Biochemist: The target is a phage associated protein from Neisseria, with this sequence: MKMIARVTGMKRSKGITEKGQSYDSTKLFIEIQFPESQDMCGFATQEFTYGTYENYEKLLASGVKMPFKAEIDFDFVTTGKVVKQIVTNVVPVFEKPKNS

The binder is an antibody Fv, starting as: VH: EVQLQESGPGLVQPSQSLSITCTVSGFSLTNKRLHWVRQSPGKGLEWLGVIGAREERIYNAAFISRLSISKDNSKSQVFFKMNSLQTNDTAIYFCVRLSFYTGGLEYWGQGTLVTVSA VL: DVLMTQTPLSLPVSLGDQASISCRSSQTLLYEDRETQLEWYLQKPGQSPKLLIYKVSNRFSGVPDRFSGSGSGTDFTLKISRVEAADLGVYYCFQNLGFSYTFGGGTKLEIK

Computed backbone of the complex, before any changes:
């Protein structure tokens, strides 16, 4: 599944928790309109895993500035009995230079 | 009253591009998503894509290489463009808005028939 | 992508019969921290599809209680307890899992 949307932020983390669980990720924050509902409105920045710690630097090296528009590929991963979406690829879209 | 109306070319030759305009009334495109669906005798209903209020776009993977959705909020219009049409793209094309209460595909246009023939 | 398989493709009935339509997804529709977004639509000849059931089992406003939806995970069912002439047409299931949107292939409910 591919989306064209704004990435509003990213963070990376790598280490070991106090319980000895390792973590190694980049997180993207993508602006998404809420579904139409009487219980929700507007937009939220939603968090998605985008590979490992190294992907943060790869994106910075591409020349992106927050926020940026991108073509974003998603895939499903199964976690126990449920699924969630992760980001598998990000291709920045650079607009004409009024956003230098 | 929510209304959606598709306007398309009717007949298209193979390998050419399809352009359809959806004109909406009774709501604003600045705060609602608009979906595209087509229906053919061989494949039934197929979801094609969506454009959001801030122009975030999601396309069906089977169509991503040739589909583009855009809009003009001031004209209350959404534009559907699909390249490289073939005869199996013959279908009725709909624009669709979700239900406020259920999130389901509640508001459908009348549809526009597009025939692709040599 | 999530594939939705409907069975049967055609369901001939007599008026007053029970009818059962199956929809199966290629992967679980249980999404983390969200209700399952599975819907059923009826399309009558010459009309656009109309919402019958949303979130697996909730009837849309004005839908008679002879329609019921059930299921979870990958397997979902629409039942009609007593078929009426107004129920004839093509039934579609539809799923929304994350940013994936897929219709089933349709089931034609018709008089035998």
């Amino acid at each position: 599944m591919k989306m064209i949307a704004r990435v509003t932020g990213m963070k990376r983390s790598k280490g070991i928790t106090e319980k000895g669980q390792s973590y190694d990720s980049t997180k993207l924050f993508i602006e998404i309109q809420f579904p139409e509902s009487q219980d929700m409105c507007g937009f939220a920045t939603q968090e998605f895993t985008y590979g490992t710690y190294e992907n943060y630097e790869k994106l910075l090296a591409s020349g992106v500035k927050m926020p940026f528009k991108a073509e974003i590929d998603f895939d499903f991963v199964t976690t126990g009995k449920v699924v969630k979406q992760i980001v598998t690829n990000v291709v920045p879209v650079f607009e004409k230079p009024k956003n230098s | 009253e929510v209304q959606l109306q598709e306007s398309g070319p009717g007949l298209v030759q193979p390998s050419q591009s399809l352009s359809i305009t959806c004109t909406v009334s009774g709501f604003s495109l600045t705060n609602k998503r608009l979906h595209w669906v087509r229906q053919s005798p061989g494949k039934g209903l197929e979801w094609l894509g969506v454009i959001g209020a801030r122009e975030e776009r999601i396309y069906n993977a089977a169509f991503i290489s040739r589909l583009s959705i855009s809009k003009d909020n001031s004209k209350s219009q959404v534009f559907f463009k699909m390249n490289s049409l073939q005869t199996n793209d013959t279908a009725i094309y709909f624009c669709v808005r979700l239900s406020f209460y259920t999130g389901g595909l509640e508001y459908w246009g009348q549809g526009t028939l597009v025939t692709v023939s040599a | 992508d999530v594939l939705m398989t409907q069975t049967p493709l055609s369901l001939p009935v007599s008026l007053g019969d029970q009818a059962s339509i199956s929809c199966r997804s290629s992967q679980t529709l249980l999404y983390e921290d969200r209700e399952t977004q599975l819907e059923w639509y009826l399309q009558k000849p010459g009309q656009s599809p109309k919402l019958l059931i949303y979130k697996v089992s909730n009837r849309f406003s004005g839908v008679p209680d002879r329609f019921s939806g059930s299921g979870s995970g990958t397997d979902f069912t629409l039942k009609i307890s007593r078929v009426e002439a107004a129920d004839l047409g093509v039934y579609y299931c539809f799923q929304n899992l994350g940013f994936s949107y897929t219709f089933g292939g349709g089931t034609k409910l018709e008089i035998k």

Where does it sit?

Structural biologist: Across several strands and the target's F34 to Q38 loop. Numbering each chain sequentially, VH meets that loop, the N-terminal strand, E31, Q33 and F43, while VL covers F74, F76 and V82 to Q85. Every structure and outcome here comes from computer prediction, with nothing measured in a lab.

Biochemist: How would binding shift with VH Y101N/VL T28I?

Structural biologist: It would likely weaken. VH Y101 rests against target Q38, while VL T28 only grazes target K81, V82 and V83. The variant cannot be placed reliably, and neither change can be blamed alone.

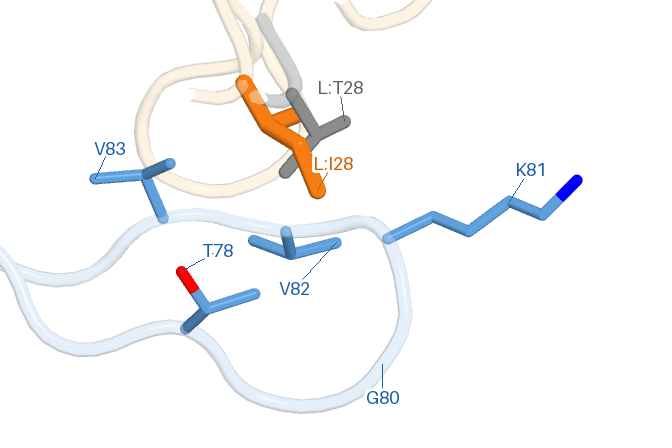
VL T28I near target K81, V82 and V83, with the old side chain gray, the new orange and target residues blue. Only one of the repeated predictions is pictured each time, with dashes for its possible hydrogen bonds; some don't hold up in repeat predictions, and the text doesn't count them.

Biochemist: Does VL Y31D gain or lose affinity?

Structural biologist: It loses predicted affinity. The tyrosine lies against target V83 and K84. The new pose is uncertain, but a short, charged aspartate probably cannot replace the ring's packing.

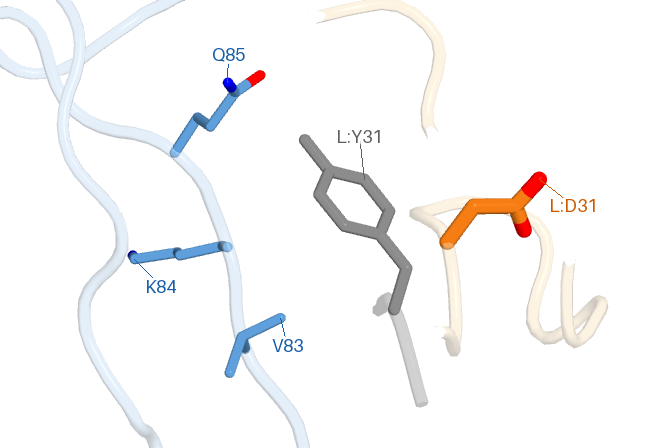
VL Y31D laid onto the earlier pose, beside target V83, K84 and Q85.

Biochemist: If VH R54E were made, would it lose grip?

Structural biologist: Yes, its modelled grip loosens, leaving no dependable pose. Arginine touches target F43 and forms a salt bridge with target E31, which glutamate would presumably repel.

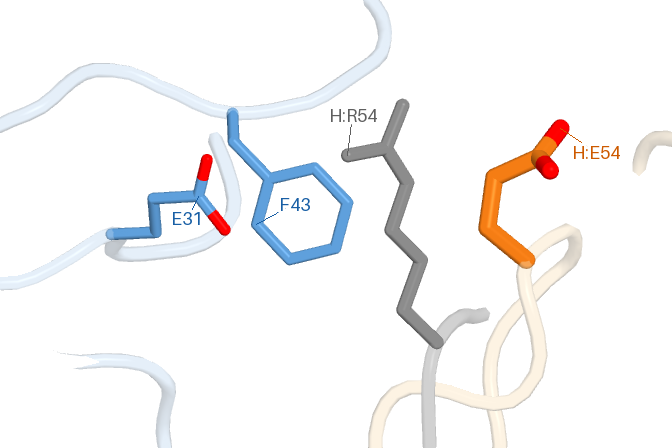
VH R54E with target E31 and F43.

Biochemist: Tell me if VL T28L compromises binding.

Structural biologist: Yes, predicted binding suffers. Threonine only skims target K81 to V83, and the variant has no trustworthy pose, so contacts don't explain it. Perhaps this edge has little room for a larger side chain.

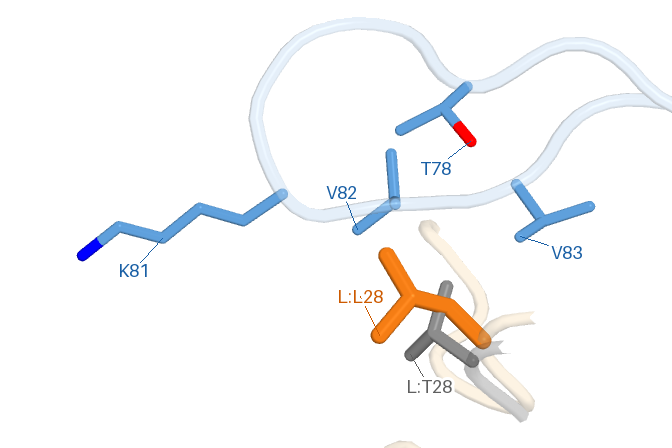
VL T28L near target K81, V82 and V83.

Biochemist: Does VH F100R weaken binding?

Structural biologist: No, predicted binding strengthens greatly, making this the best design so far. Phenylalanine packs against target S37 and Q38, with backbone hydrogen bonds to both; arginine keeps just the Q38 bond. Elsewhere, VH R33 gains a hydrogen bond to target F34, VL Y31 gains one to target Q85, and VL E32 meets target K84. The benefit may come from the wider interface settling.

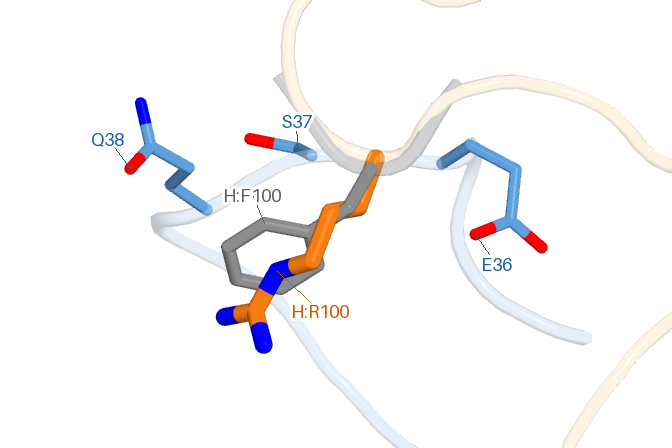
VH F100R beside target E36, S37 and Q38.

Biochemist: With that carried forward, how would VH L98A shift binding?

Structural biologist: It is predicted to weaken sharply. Both residues touch target E36, but alanine probably fills much less of the space beside it.

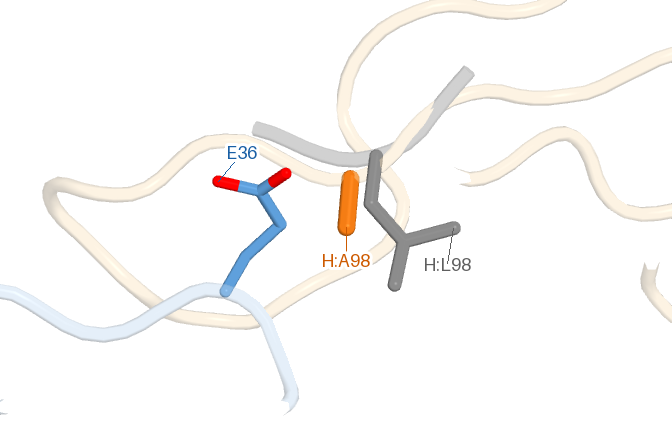
VH L98A with target E36.

Biochemist: Explain whether VL F99R gains or loses affinity.

Structural biologist: It loses much of its computed affinity and has no reliable pose. Phenylalanine nestles among target M3, I32, F48, F74 and Q85. Burying a charge in that largely hydrophobic pocket is probably costly.

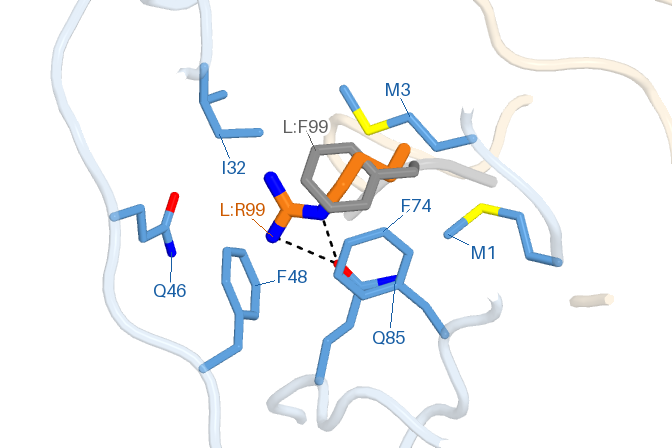
VL F99R with target M3, I32, F48, F74 and Q85.

Biochemist: Would a VH A53L variant lose grip?

Structural biologist: Yes, its predicted grip loosens greatly. Alanine touches target F43 while its backbone hydrogen-bonds to target Q33. The variant's placement is uncertain, but leucine may crowd this close approach.

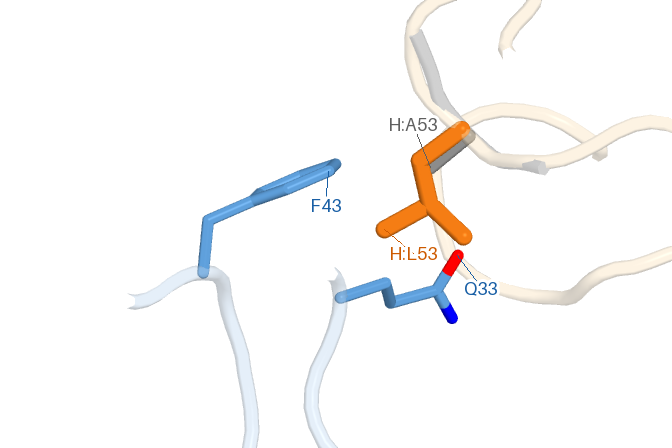
VH A53L beside target Q33 and F43.

Biochemist: Tell me if VH E56F/VL Y31F compromises binding.

Structural biologist: It doesn't; modelled binding strengthens, and both changes are kept. VH E56 touches only target A5, whereas phenylalanine also reaches M3, I32, Q33 and F43. VL F31 loses the hydrogen bond to target Q85 but packs against F76, V83 and Q85. Among other shifts, VH Y59 pairs its backbone with target K2, and VH E55 forms a salt bridge with target K69. Covering more hydrophobic surface plausibly helps, though neither change is isolated.

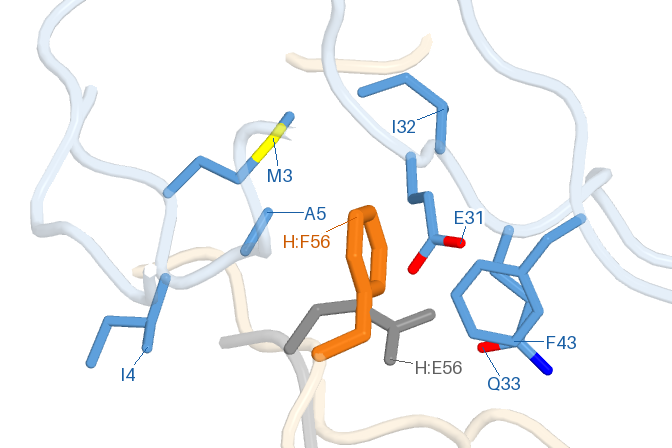
VH E56F among target M3, A5, I32, Q33 and F43.

Biochemist: Does VH R54H/VH Y59L/VL L30F/VL S100R weaken binding?

Structural biologist: Yes, severely, in the prediction. VH H54 lacks the salt bridge to target E31, and VL F30 loses the packing against target V82 and backbone bond to V83. VH L59 preserves tyrosine's contacts. VL R100 adds interactions, including a salt bridge to target D75, but the losses apparently outweigh them.

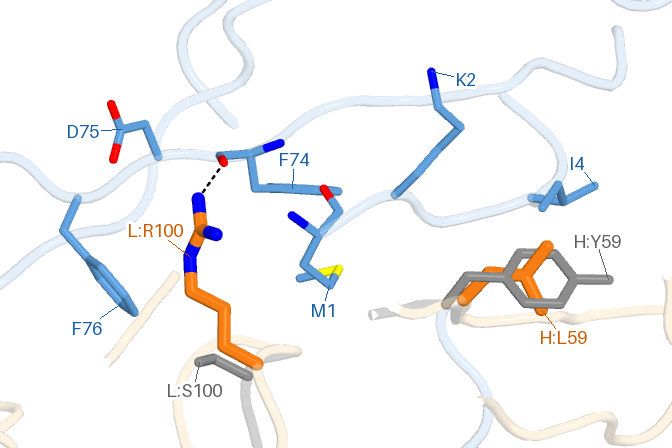
VL S100R and VH Y59L with target K2, I4, F74, D75 and F76.

Biochemist: How would binding shift with VH R57E?

Structural biologist: It is expected to strengthen, and this becomes the best design so far. Both residues touch target I4 and pair with its backbone, so direct contacts don't explain the gain. In the starting design the arginine lies near target K69, so glutamate may relieve charge repulsion.

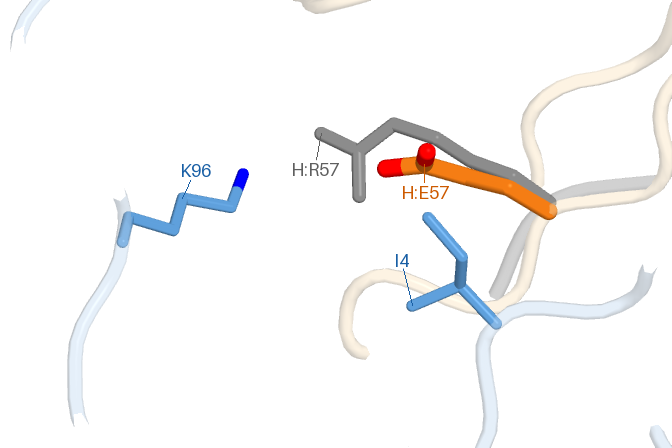
VH R57E with target I4 and K96.

Biochemist: Does VH L98P gain or lose affinity against that design?

Structural biologist: It loses predicted affinity. Proline still touches target E36, but VH R97 loses its salt bridge to that residue, and VH R100 stops packing against target S37 and Q38. Proline's constrained backbone may distort the binder's loop.

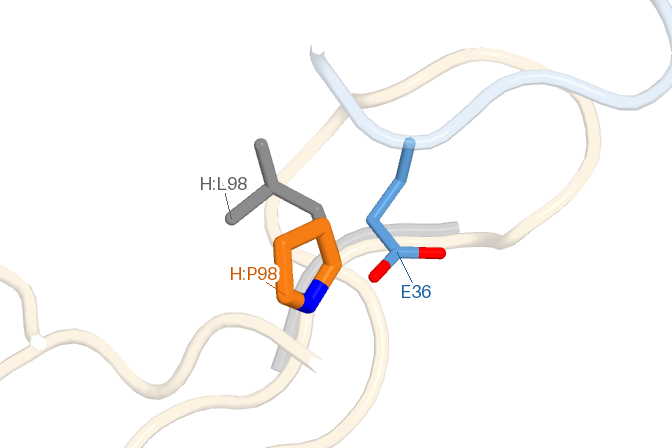
VH L98P with target E36.

Biochemist: If VH R33D/VH S99W/VL T28G/VL F31L were made, would it lose grip?

Structural biologist: Yes, its computed grip loosens greatly. VH D33 gives up arginine's hydrogen bond to the target Q33 backbone, VH A53 also loses its Q33 bond, and VL L31 no longer reaches target Q85. The other two positions remain marginal. Disruption around target Q33 is a plausible cause, but the four effects cannot be separated.

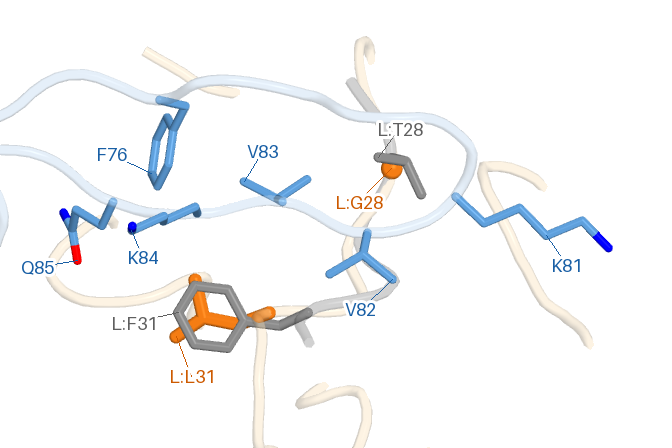
VL F31L and VL T28G near target K81 to Q85.

Biochemist: Tell me if VH R33K/VH Y101K compromises binding.

Structural biologist: No, predicted binding is about the same. VH K33 keeps arginine's bond to the target Q33 backbone and adds one to F34, while VH K101 largely gives up tyrosine's contact with target Q38.

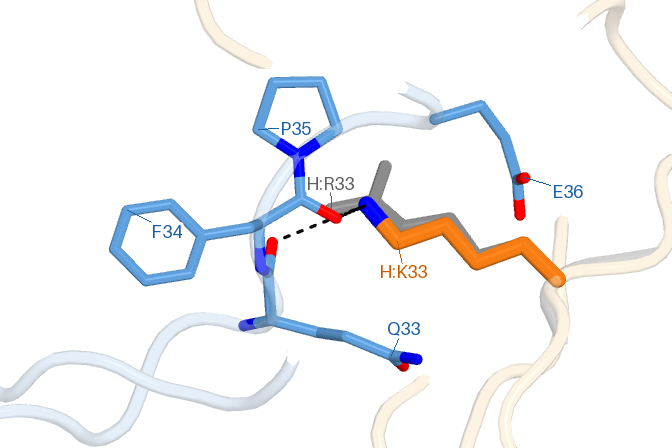
VH R33K beside target Q33, F34 and E36.

Biochemist: Does VH R33K alone weaken binding?

Structural biologist: No, modelled binding looks unaffected, and the best design so far stands. Lysine again bonds to target F34 as well as Q33, with no evident benefit. That also suggests VH Y101K costs little.

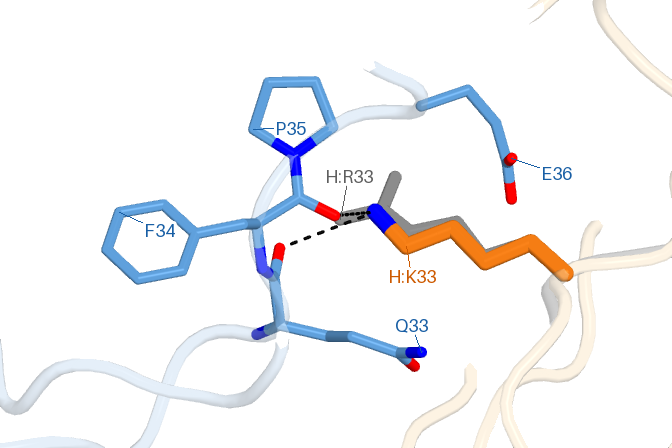
VH R33K with target Q33 to E36.

Biochemist: How would binding shift with VH R33K/VH L34I/VH A53G/VL D33N?

Structural biologist: It is predicted to strengthen, and all four are kept. VH K33 bonds to target Q33 and F34, while VH G53 retains the backbone bond to Q33 but leaves target F43. Neither VH 34 nor VL 33 makes steady target contact, before or after. Elsewhere, VH N31 reaches target F43, VL R34 meets target P35, and VL F99 bonds to target Q85, although VH E55 and F56 shed contacts. The loops may seat better, but no single change can take credit.

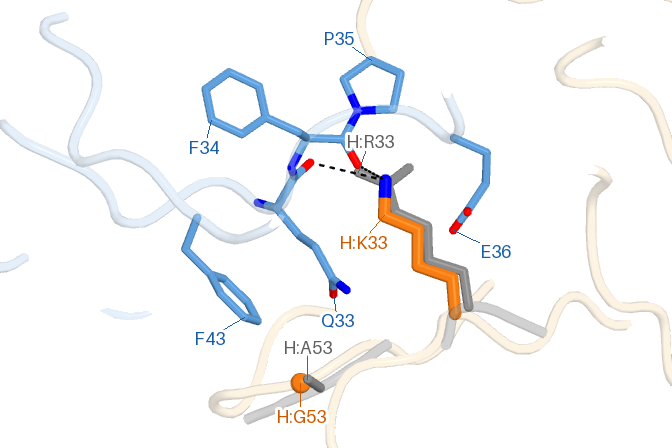
VH R33K and VH A53G with target Q33, F34 and F43.

Biochemist: Which design is best overall?

Structural biologist: That one, predicted to bind far better than the start, with a confidently modelled interface. It carries VH R33K/L34I/A53G/E56F/R57E/F100R and VL Y31F/D33N: VH: EVQLQESGPGLVQPSQSLSITCTVSGFSLTNKKIHWVRQSPGKGLEWLGVIGGREFEIYNAAFISRLSISKDNSKSQVFFKMNSLQTNDTAIYFCVRLSRYTGGLEYWGQGTLVTVSA VL: DVLMTQTPLSLPVSLGDQASISCRSSQTLLFENRETQLEWYLQKPGQSPKLLIYKVSNRFSGVPDRFSGSGSGTDFTLKISRVEAADLGVYYCFQNLGFSYTFGGGTKLEIK

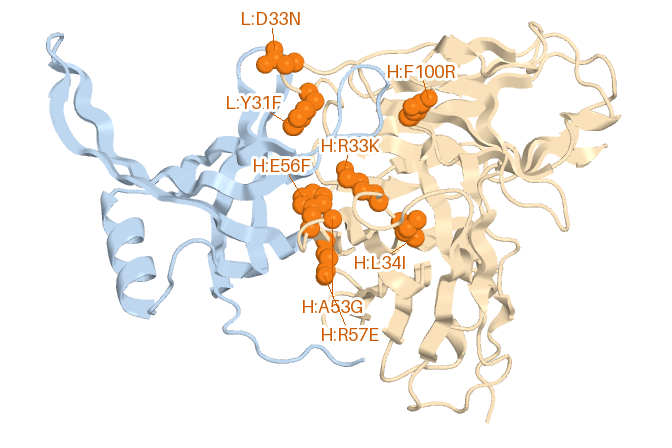
The whole final complex, target pale blue and binder pale orange, with side chains that differ from the start as orange spheres.

Biochemist: So what does this target want from a binder?

Structural biologist: The predictions favor backbone pairing along two target strands: VH E57 and Y59 with target I4 and K2, and VL L30 and E32 with target V83. They favor hydrophobic packing alongside it, especially VL F99 in the pocket around target I32, F48 and F74. Rings at VH 56 and VL 31 also fit, though the two phenylalanines are only supported as a pair.

Around the target's E31 to Q38 stretch, they favor VH R54 for its salt bridge, arginine or lysine at VH 33, a tiny residue at VH 53, leucine at VH 98 and arginine at VH 100. At VH 57, glutamate is preferred to arginine.

They argue against arginine at VL 99, acids at VH 54 or VL 31, extra bulk at VH 53 or VL 28, and alanine or proline at VH 98.